# Designing a nanobody against a DUF5666 domain-containing protein

The target is a DUF5666 domain-containing protein from a Gemmatimonadales bacterium.

Target sequence: MPLGRLGVGALLVVALWSSACVDRERPSFLGPNNSLGPVIDIQVPSQDTTVVLGSNVLVAGLAVDLDGVDVVIFDVIGVNFTLPPLNTDADTVLFSFTVPTSGLVAGDTVTVGIFGFDLLGERGDTAFRRVVLQ

Starting nanobody, numbered sequentially along the chain: QVQLQESGGGLVQAGGSLRLSCAVSGITFSDYFMYWYRQAPGKQRELVAIILTETITYYADSAKGRFTISRDNTKNTVYLQMDNLKPEDTAVYYCNAGRVLDDYWGQGTQVTVSS

This is the structural model for those sequences.
């Protein structure tokens, strides 16, 4: 299908969306009175993985909050790399960035943590991805 | 053990200024992003400002132009300079240190802005 067809190694969430997301319900964290912060779905890489030494790491996905995503914070460790926050005010926000791996060696790990705040100031859970260089 | 200790809160008239401090021990302070949050009575806790490095910051809309977050990595301390205070800024202000899997909170300091 087209989303998996975007061809980043079948890392696209189309398969994770179960291809049958015609009537996608919002998760329970959107329940009454408990406003949770944005949900982060890291689509690339689709899971913790390894990359060939010398390859940079592509990270892409989306943040979703029915109250509106205010900002997305990118927290990357294992490499000297800092991204500024992503400011926005949309209910669904796409993100994409590349983590450089120059200076790393085989066996080194890059860990990406991503979370956001909604327009009500609520913080969401951190989504993680770990990538090992081989 | 990790400790975050806020100070500098108090009572101030509208239009006034306060400087909050948060002293941090038990971690390598320079490795952590630092946050200020606030919570007014009956409201949810909301983000005020973030400082990732000494030069990379973010402010919630309610704080832009009036508040300044800064950090001194030699003193393991993050600051929130609050200028032109308004009654709606009345809240308990919390500092928070975060790094991927680590999440540490202070106990808060009360800021009260009278009209």
């Amino acid at each position: 299908m087209p989303l998996g067809r975007l061809g980043v190694g079948a890392l696209l969430v189309v398969a994770l969306w179960s291809s049958a997301c015609v009537d996608r319900e919002r998760p329970s964290f959107l329940g009454p009175n408990n406003s949770l912060g944005p949900v982060i779905d890291i689509q690339v890489p689709s899971q913790d993985t390894t990359v060939v030494l010398g390859s940079n790491v592509l990270v892409a996905g989306l943040a979703v909050d029915l109250d509106g995503v205010d900002v997305v914070i990118f927290d990357v460790i294992g490499v000297n790399f800092t991204l500024p926050p992503l400011n926005t005010d949309a209910d669904t926000v796409l993100f994409s960035f590349t983590v450089p791996t120059s200076g790393l060696v085989a066996g080194d790990t890059v860990t990406v943590g991503i979370f956001g705040f909604d327009l009500l100031g609520e913080r969401g859970d951190t989504a993680f991805r770990r990538v090992v260089l081989q | 053990q990790v400790q975050l200790q806020e100070s500098g809160g108090g009572l101030v008239q509208a239009g006034g200024s306060l400087r909050l401090s948060c002293a941090v021990s038990g971690i390598t302070f320079s490795d952590y992003f630092m946050y200020w949050y606030r919570q007014a009575p009956g409201k949810q806790r909301e983000l005020v400002a973030i400082i990732l490095t000494e030069t990379i910051t973010y402010y919630a809309d309610s704080a832009k132009g009036r508040f300044t977050i800064s950090r001194d990595n030699t003193k393991n301390t993050v600051y929130l300079q609050m200028d032109n205070l308004k009654p709606e800024d009345t809240a308990v202000y919390y500092c928070n240190a975060g790094r991927v899997l680590d999440d540490y909170w202070g106990q808060g300091t009360q800021v009260t802005v009278s009209s």

All structures here were predicted, and every binding outcome was computed from them rather than measured.

## Trial 1: F33→L

The mutation F33→L weakened predicted binding relative to the starting design, which remained the current lead. F33, in the binder's CDR1, had rested against target I73 and D75. With leucine there, the complex could not be modelled with confidence. Leucine is also hydrophobic, so the loss suggested a need for the reach and flat face of an aromatic ring.

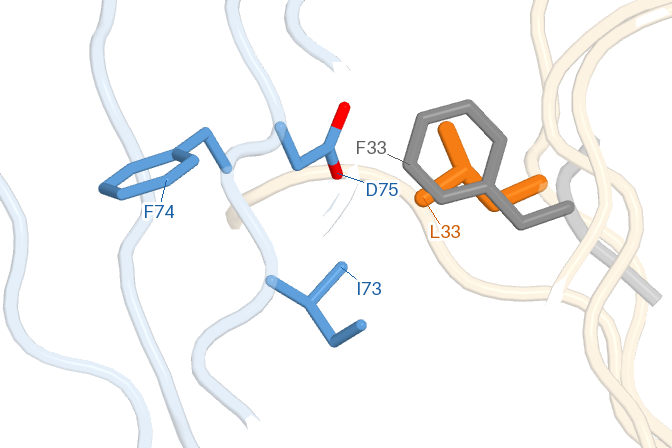
F33→L, with the old side chain in gray, the new one in orange, and target I73, F74 and D75 in blue. Only one of the repeated predictions is pictured each time, with dashes for its possible hydrogen bonds; the text follows the consensus of the predictions, so the two can differ.

## Trial 2: Y58→I

For predicted binding, Y58→I was detrimental, and it was discarded. The CDR2 tyrosine had hydrogen-bonded to target D70 while lying against V71 and N87. The variant gave no reliable binding geometry. Isoleucine has neither a ring nor a polar group, and probably could not serve a patch that mixes hydrophobic and polar residues.

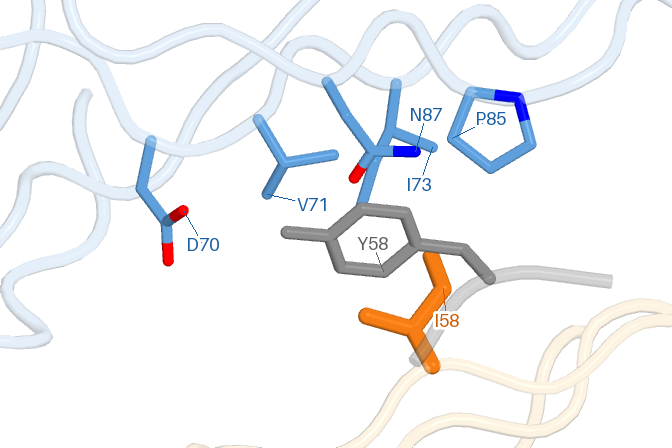
Y58→I beside target D70, V71, I73, P85 and N87.

## Trial 3: Y35→R

Y35→R is worth a look, because it impaired predicted binding. The binder's Y35, in CDR1, had leaned on target F115, and its replacement left the placement of the nanobody uncertain. A likely reason was the cost of trading an aromatic contact for a flexible, charged side chain on a hydrophobic surface. The tyrosine stayed.

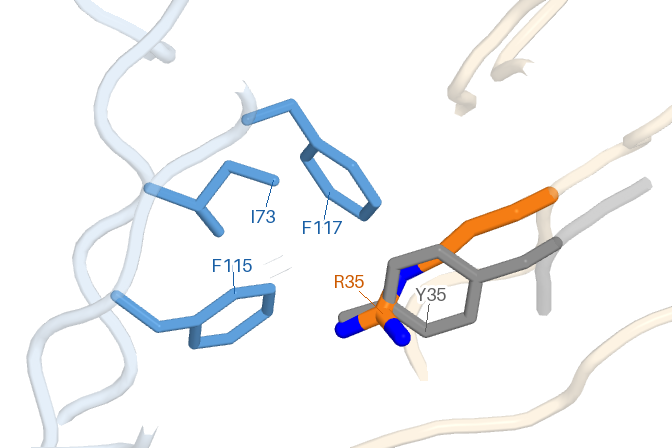
Y35→R near target I73, F115 and F117.

## Trial 4: D103→G

With D103→G, predicted binding weakened relative to the current lead, and the mutation was dropped. The binder's D103, in CDR3, had made no consistent contact with the target, yet the variant yielded no trustworthy complex. The contacts did not explain this. Glycine may have loosened the loop that presents the neighboring binding residues.

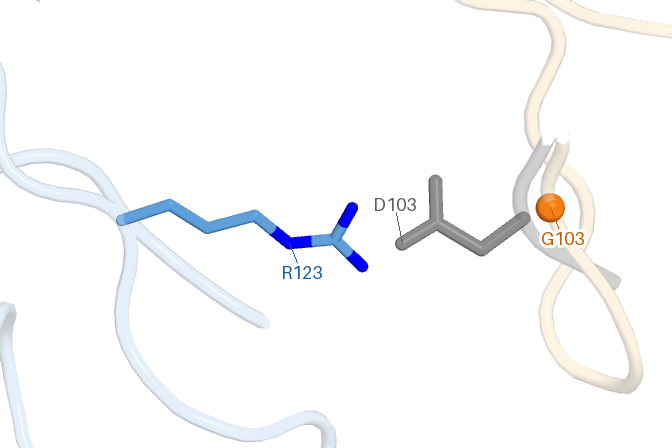
D103→G near target R123, with the variant laid onto the earlier design's pose.

## Trial 5: V100→M

For predicted binding, V100→M was highly beneficial, and the variant became the current lead. Valine at this CDR3 position had made a backbone hydrogen bond to target D75 and touched D75, I77 and F128. Methionine kept all of these and also reached target V76, T111, V112 and G113.

The long, flexible side chain appeared to fill space that the short, branched valine could not. Glycine has no side chain, so target G113 plausibly left room for it among the strands, where more nonpolar surface could be buried without disturbing the backbone bond.

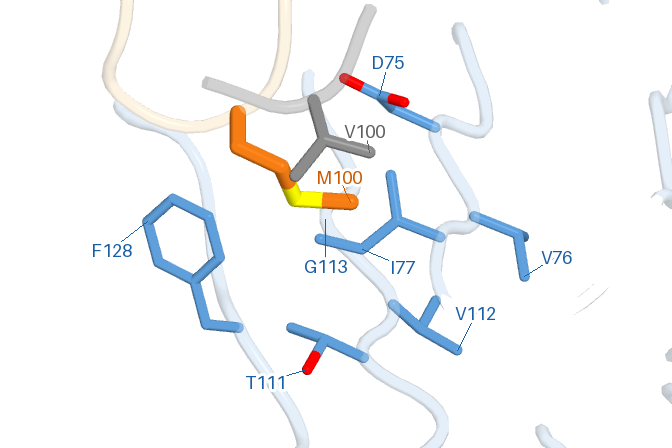
V100→M among target D75, V76, I77, T111, V112, G113 and F128.

## Trial 6: L52→N/Y58→M

The pair L52→N/Y58→M deserves a look, because it severely impaired predicted binding. In the binder's CDR2, L52 had sat against target P85, while Y58 bonded to D70 and touched V71 and N87. No dependable model of the complex emerged for the variant. Asparagine put a polar group at a nonpolar contact, and methionine removed a hydrogen-bond donor. Either or both could have caused the loss, and neither was kept.

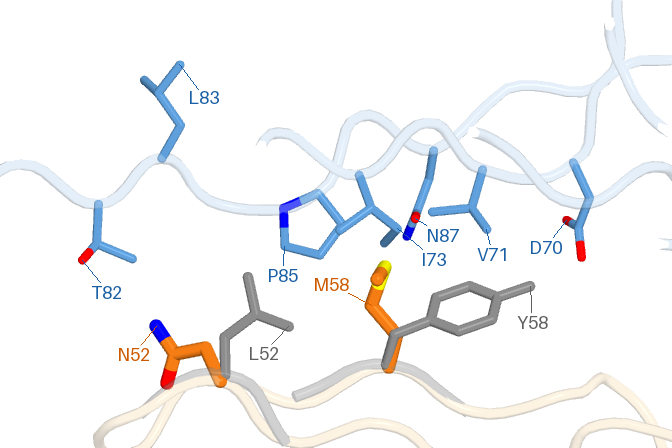
L52→N/Y58→M laid onto the earlier design's pose, near target D70, V71, I73, T82, L83, P85 and N87.

## Trial 7: I50→L/Y58→H

The mutations I50→L/Y58→H improved predicted binding, and both were carried forward into the current lead. In CDR2, I50 had touched target I73, whereas leucine reached F117 as well. Histidine at 58 preserved the hydrogen bond to target D70 and the contact with V71, and it formed a hydrogen bond to N87. Its compact ring can both donate and accept, which may suit those polar partners.

Elsewhere, binder framework residue L47 met target G121 and formed a backbone-to-backbone hydrogen bond with it. Binder I56 gained contact with target P85, while binder R99 lost contact with target I77. This trial alone could not divide the credit between the two mutations.

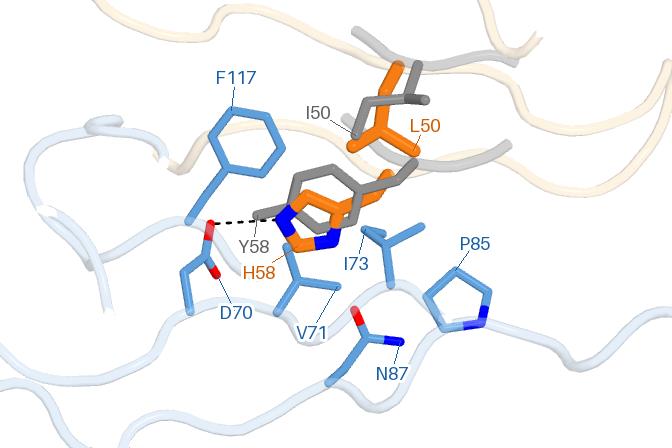
I50→L/Y58→H beside target D70, V71, I73, P85, N87 and F117.

## Trial 8: F33→Y

For predicted binding, F33→Y was neutral, so phenylalanine stayed. The CDR1 tyrosine retained the contacts with target I73 and D75 and added a hydrogen bond to D75, while a separate contact between binder Q44 and target N33 disappeared. Together with F33→L, this suggested that the ring mattered more than the hydroxyl. A new hydrogen bond can bring little net gain when both partners must give up water to form it.

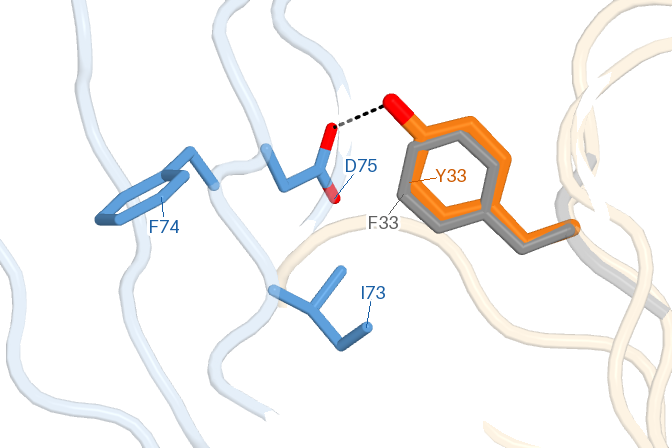
F33→Y beside target I73, F74 and D75.

## Trial 9: H58→K

H58→K is instructive, because it sharply impaired predicted binding. The binder's histidine had bonded to target D70 and N87 and rested on V71, but the lysine variant could not be placed reliably. A positive charge might seem a natural partner for D70. The result suggested that a flexible amine could not replace a ring holding its polar atoms in a fixed arrangement. Histidine was retained.

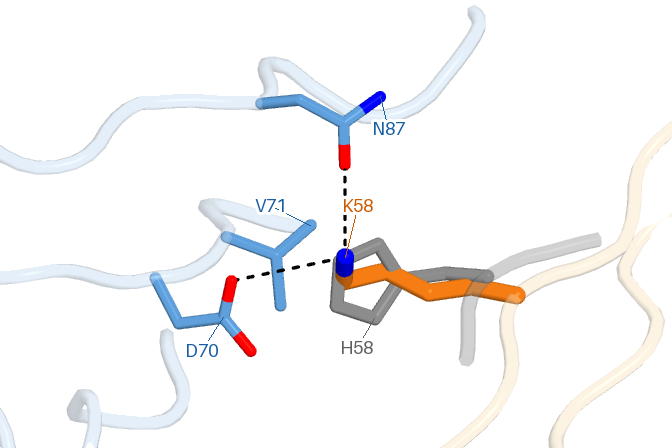
H58→K near target D70, V71 and N87.

## Trial 10: L50→V

The mutation L50→V left predicted binding essentially unchanged, and it was not adopted. The binder's leucine had contacted target I73 and F117, whereas the shorter valine only grazed I73. The contact between binder Q44 and target N33 was also lost. Leucine's extra reach therefore seemed dispensable, hinting that the gain in trial 7 owed more to histidine.

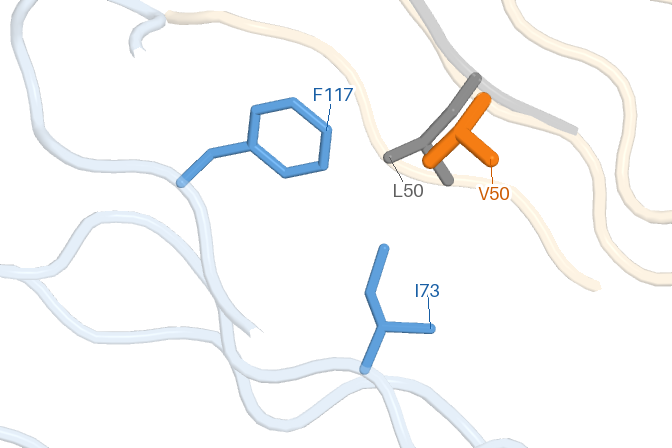
L50→V near target I73 and F117.

## Trial 11: L101→Q

For predicted binding, L101→Q was neutral, and the current lead kept leucine. This CDR3 position touched target F128 with either side chain, although binder Q44 again lost target N33. Tolerance of a polar amide suggested a partly exposed contact that did not require a strongly hydrophobic residue.

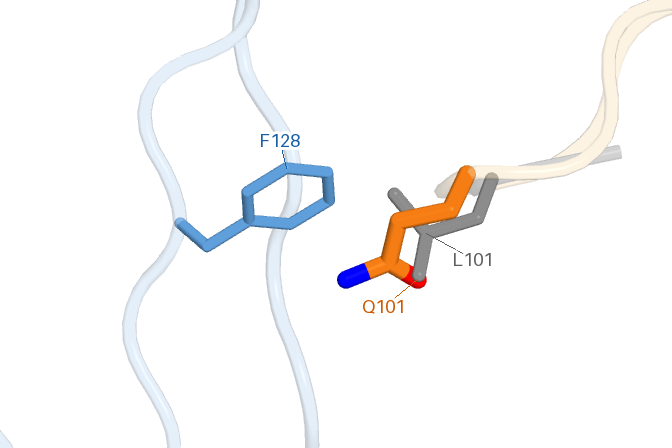
L101→Q beside target F128.

## Trial 12: R99→H

R99→H is worth examining, because it greatly impaired predicted binding. In CDR3, arginine had formed a salt bridge with target D75 and a hydrogen bond to the backbone of V76. Histidine lost both and lay against target I77 instead. Being shorter and mostly uncharged at neutral pH, it probably could not reproduce the reach or charge of arginine, which stayed.

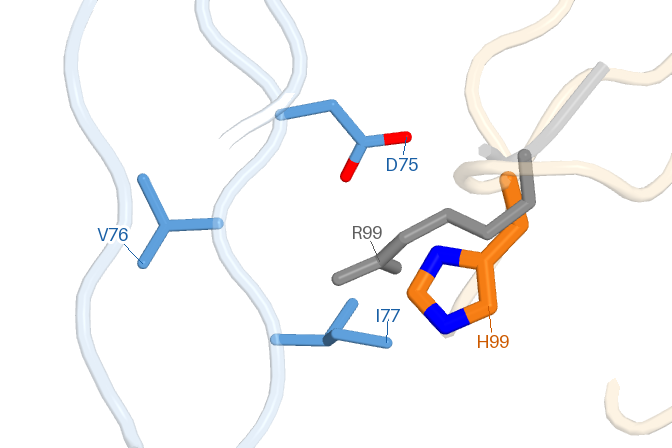
R99→H beside target D75, V76 and I77.

## Trial 13: L52→P

With L52→P, predicted binding weakened relative to the current lead, and the mutation was rejected. The CDR2 leucine had spanned target I73 and P85, but proline touched only P85. Binder L50 also lost target F117, and binder Q44 lost target N33. The shorter reach, or proline's constraint on the backbone, may have spoiled the fit of CDR2.

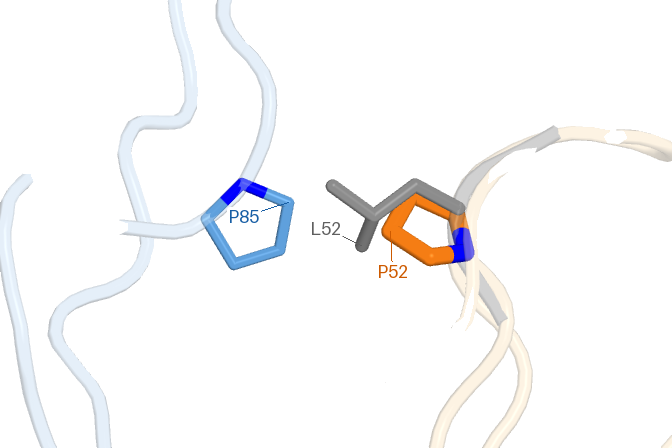
L52→P near target P85, with the old binder laid onto the new pose.

## Trial 14: I56→D

For predicted binding, I56→D was beneficial, and it joined the current lead. Isoleucine at this CDR2 position had touched target P85. Aspartate touched both P84 and P85, and binder H58 now nestled against target D70 in addition to bonding with it. No salt bridge appeared, so the contacts gave no reason to credit the charge. Removing a bulky, branched side chain may have let the loop settle closer to the target.

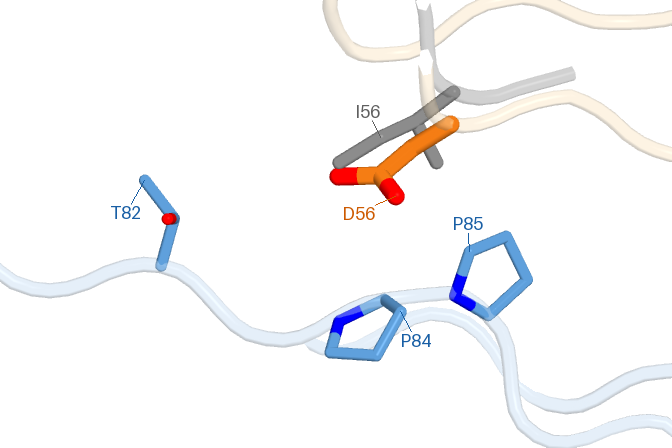
I56→D beside target T82, P84 and P85.

## Trial 15: L101→T

L101→T is worth a look, because it did not appreciably move predicted binding. Threonine maintained the binder's contact with target F128, as glutamine had. Side chains of different size and polarity thus served about equally well, reinforcing the impression of a permissive CDR3 position. Leucine remained.

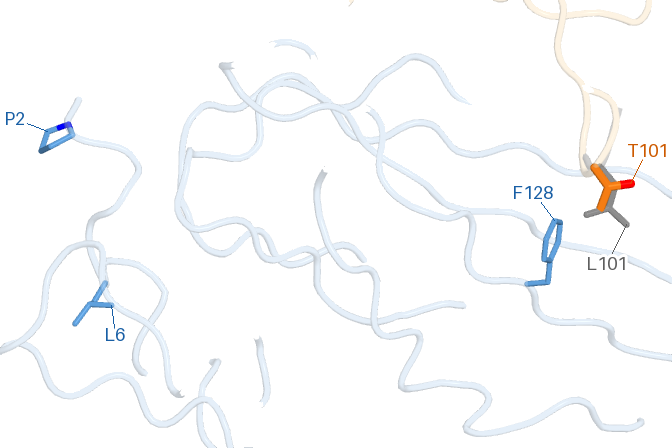
L101→T near target P2, L6 and F128.

## Trial 16: T28→N

The mutation T28→N left predicted binding about level with the current lead, and it was not carried forward. Neither side chain at this CDR1 position made a persistent contact with the target, so a swap between small polar residues had little to disturb. Binder E46 lost its contact with target G121 at no evident cost.

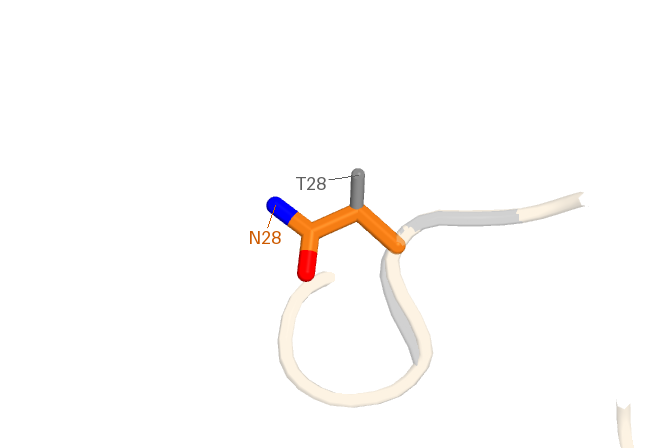
T28→N, with the old binder laid onto the new pose and no target residue close enough to be drawn.

## Trial 17: D56→P

For predicted binding, D56→P was neutral, so aspartate stayed. Proline kept the contact with target P84 but not P85, and binder L52 lost target I73. Since an uncharged residue did about as well, the benefit of I56→D probably did not depend on negative charge. Compactness or loop shape fitted both results better, although the contacts did not settle the question.

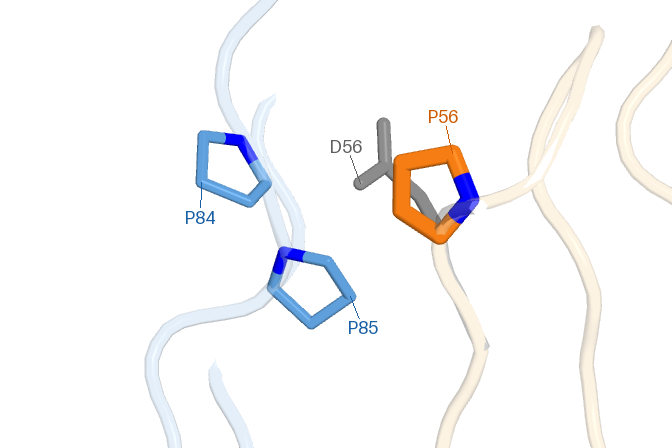
D56→P beside target P84 and P85.

## Trial 18: H58→Y

H58→Y merits attention, because it severely impaired predicted binding. Restoring the binder's original tyrosine preserved the hydrogen bond to target D70 and the contacts with D70 and V71. It added a contact with P85 but lost the hydrogen bond to N87. Farther away, binder Y35 lost target F115, binder E46 lost target G121, and binder L47 lost its backbone bond to G121.

The larger ring apparently shifted how the nanobody sat on the target. This reversal isolated position 58 and showed that the predictions strongly preferred histidine in this background, so it was kept.

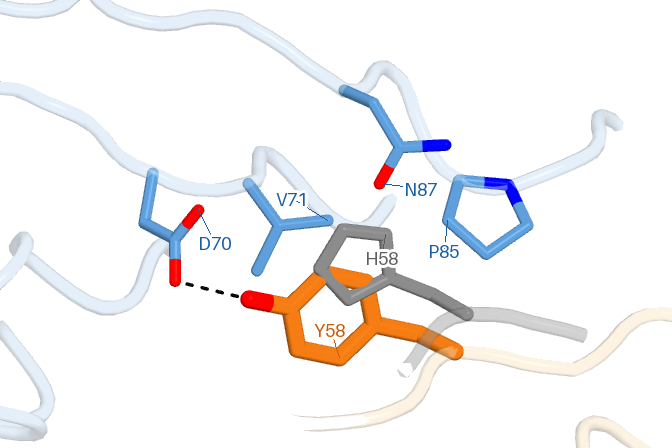
H58→Y beside target D70, V71, P85 and N87.

## The final design

The best design overall was the lead from trial 14, carrying I50→L/I56→D/Y58→H/V100→M. Its predicted binding was far better than that of the start, and its interface was modelled with confidence.

Final sequence: QVQLQESGGGLVQAGGSLRLSCAVSGITFSDYFMYWYRQAPGKQRELVALILTETDTHYADSAKGRFTISRDNTKNTVYLQMDNLKPEDTAVYYCNAGRMLDDYWGQGTQVTVSS

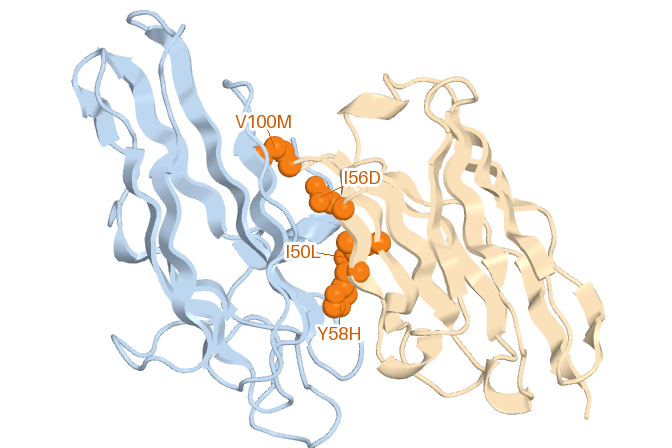
The whole final complex, with the target in pale blue, the binder in pale orange, and side chains that differ from the start as orange spheres.

## What this target wants from a binder

In CDR3, the predictions favored a long, flexible hydrophobic residue at binder position 100, with methionine reaching across target V76, I77, T111 to G113 and F128. Beside it, they favored arginine at 99 to pair with target D75. In CDR2, they favored histidine at 58 to bond with target D70 and N87, leucine at 52 to span I73 and P85, and a compact residue such as aspartate or proline at 56, beside P84.

In CDR1, they favored aromatic rings at 33, over target I73 and D75, and at 35, against F115 and F117. Binder framework residues Y37 and L47 also covered target F117 in the final model, but were never varied. Nor was binder D61, which sat close to the like charge of target D70. Binder positions 28, 50 and 101 were comparatively tolerant of the replacements tried.

The predictions disfavored leucine at binder position 33, arginine at 35, proline at 52, histidine at 99, and glycine at 103, even though that last position made no steady contact. Position 58 was especially selective: isoleucine fell short of tyrosine, and both tyrosine and lysine fell far short of histidine.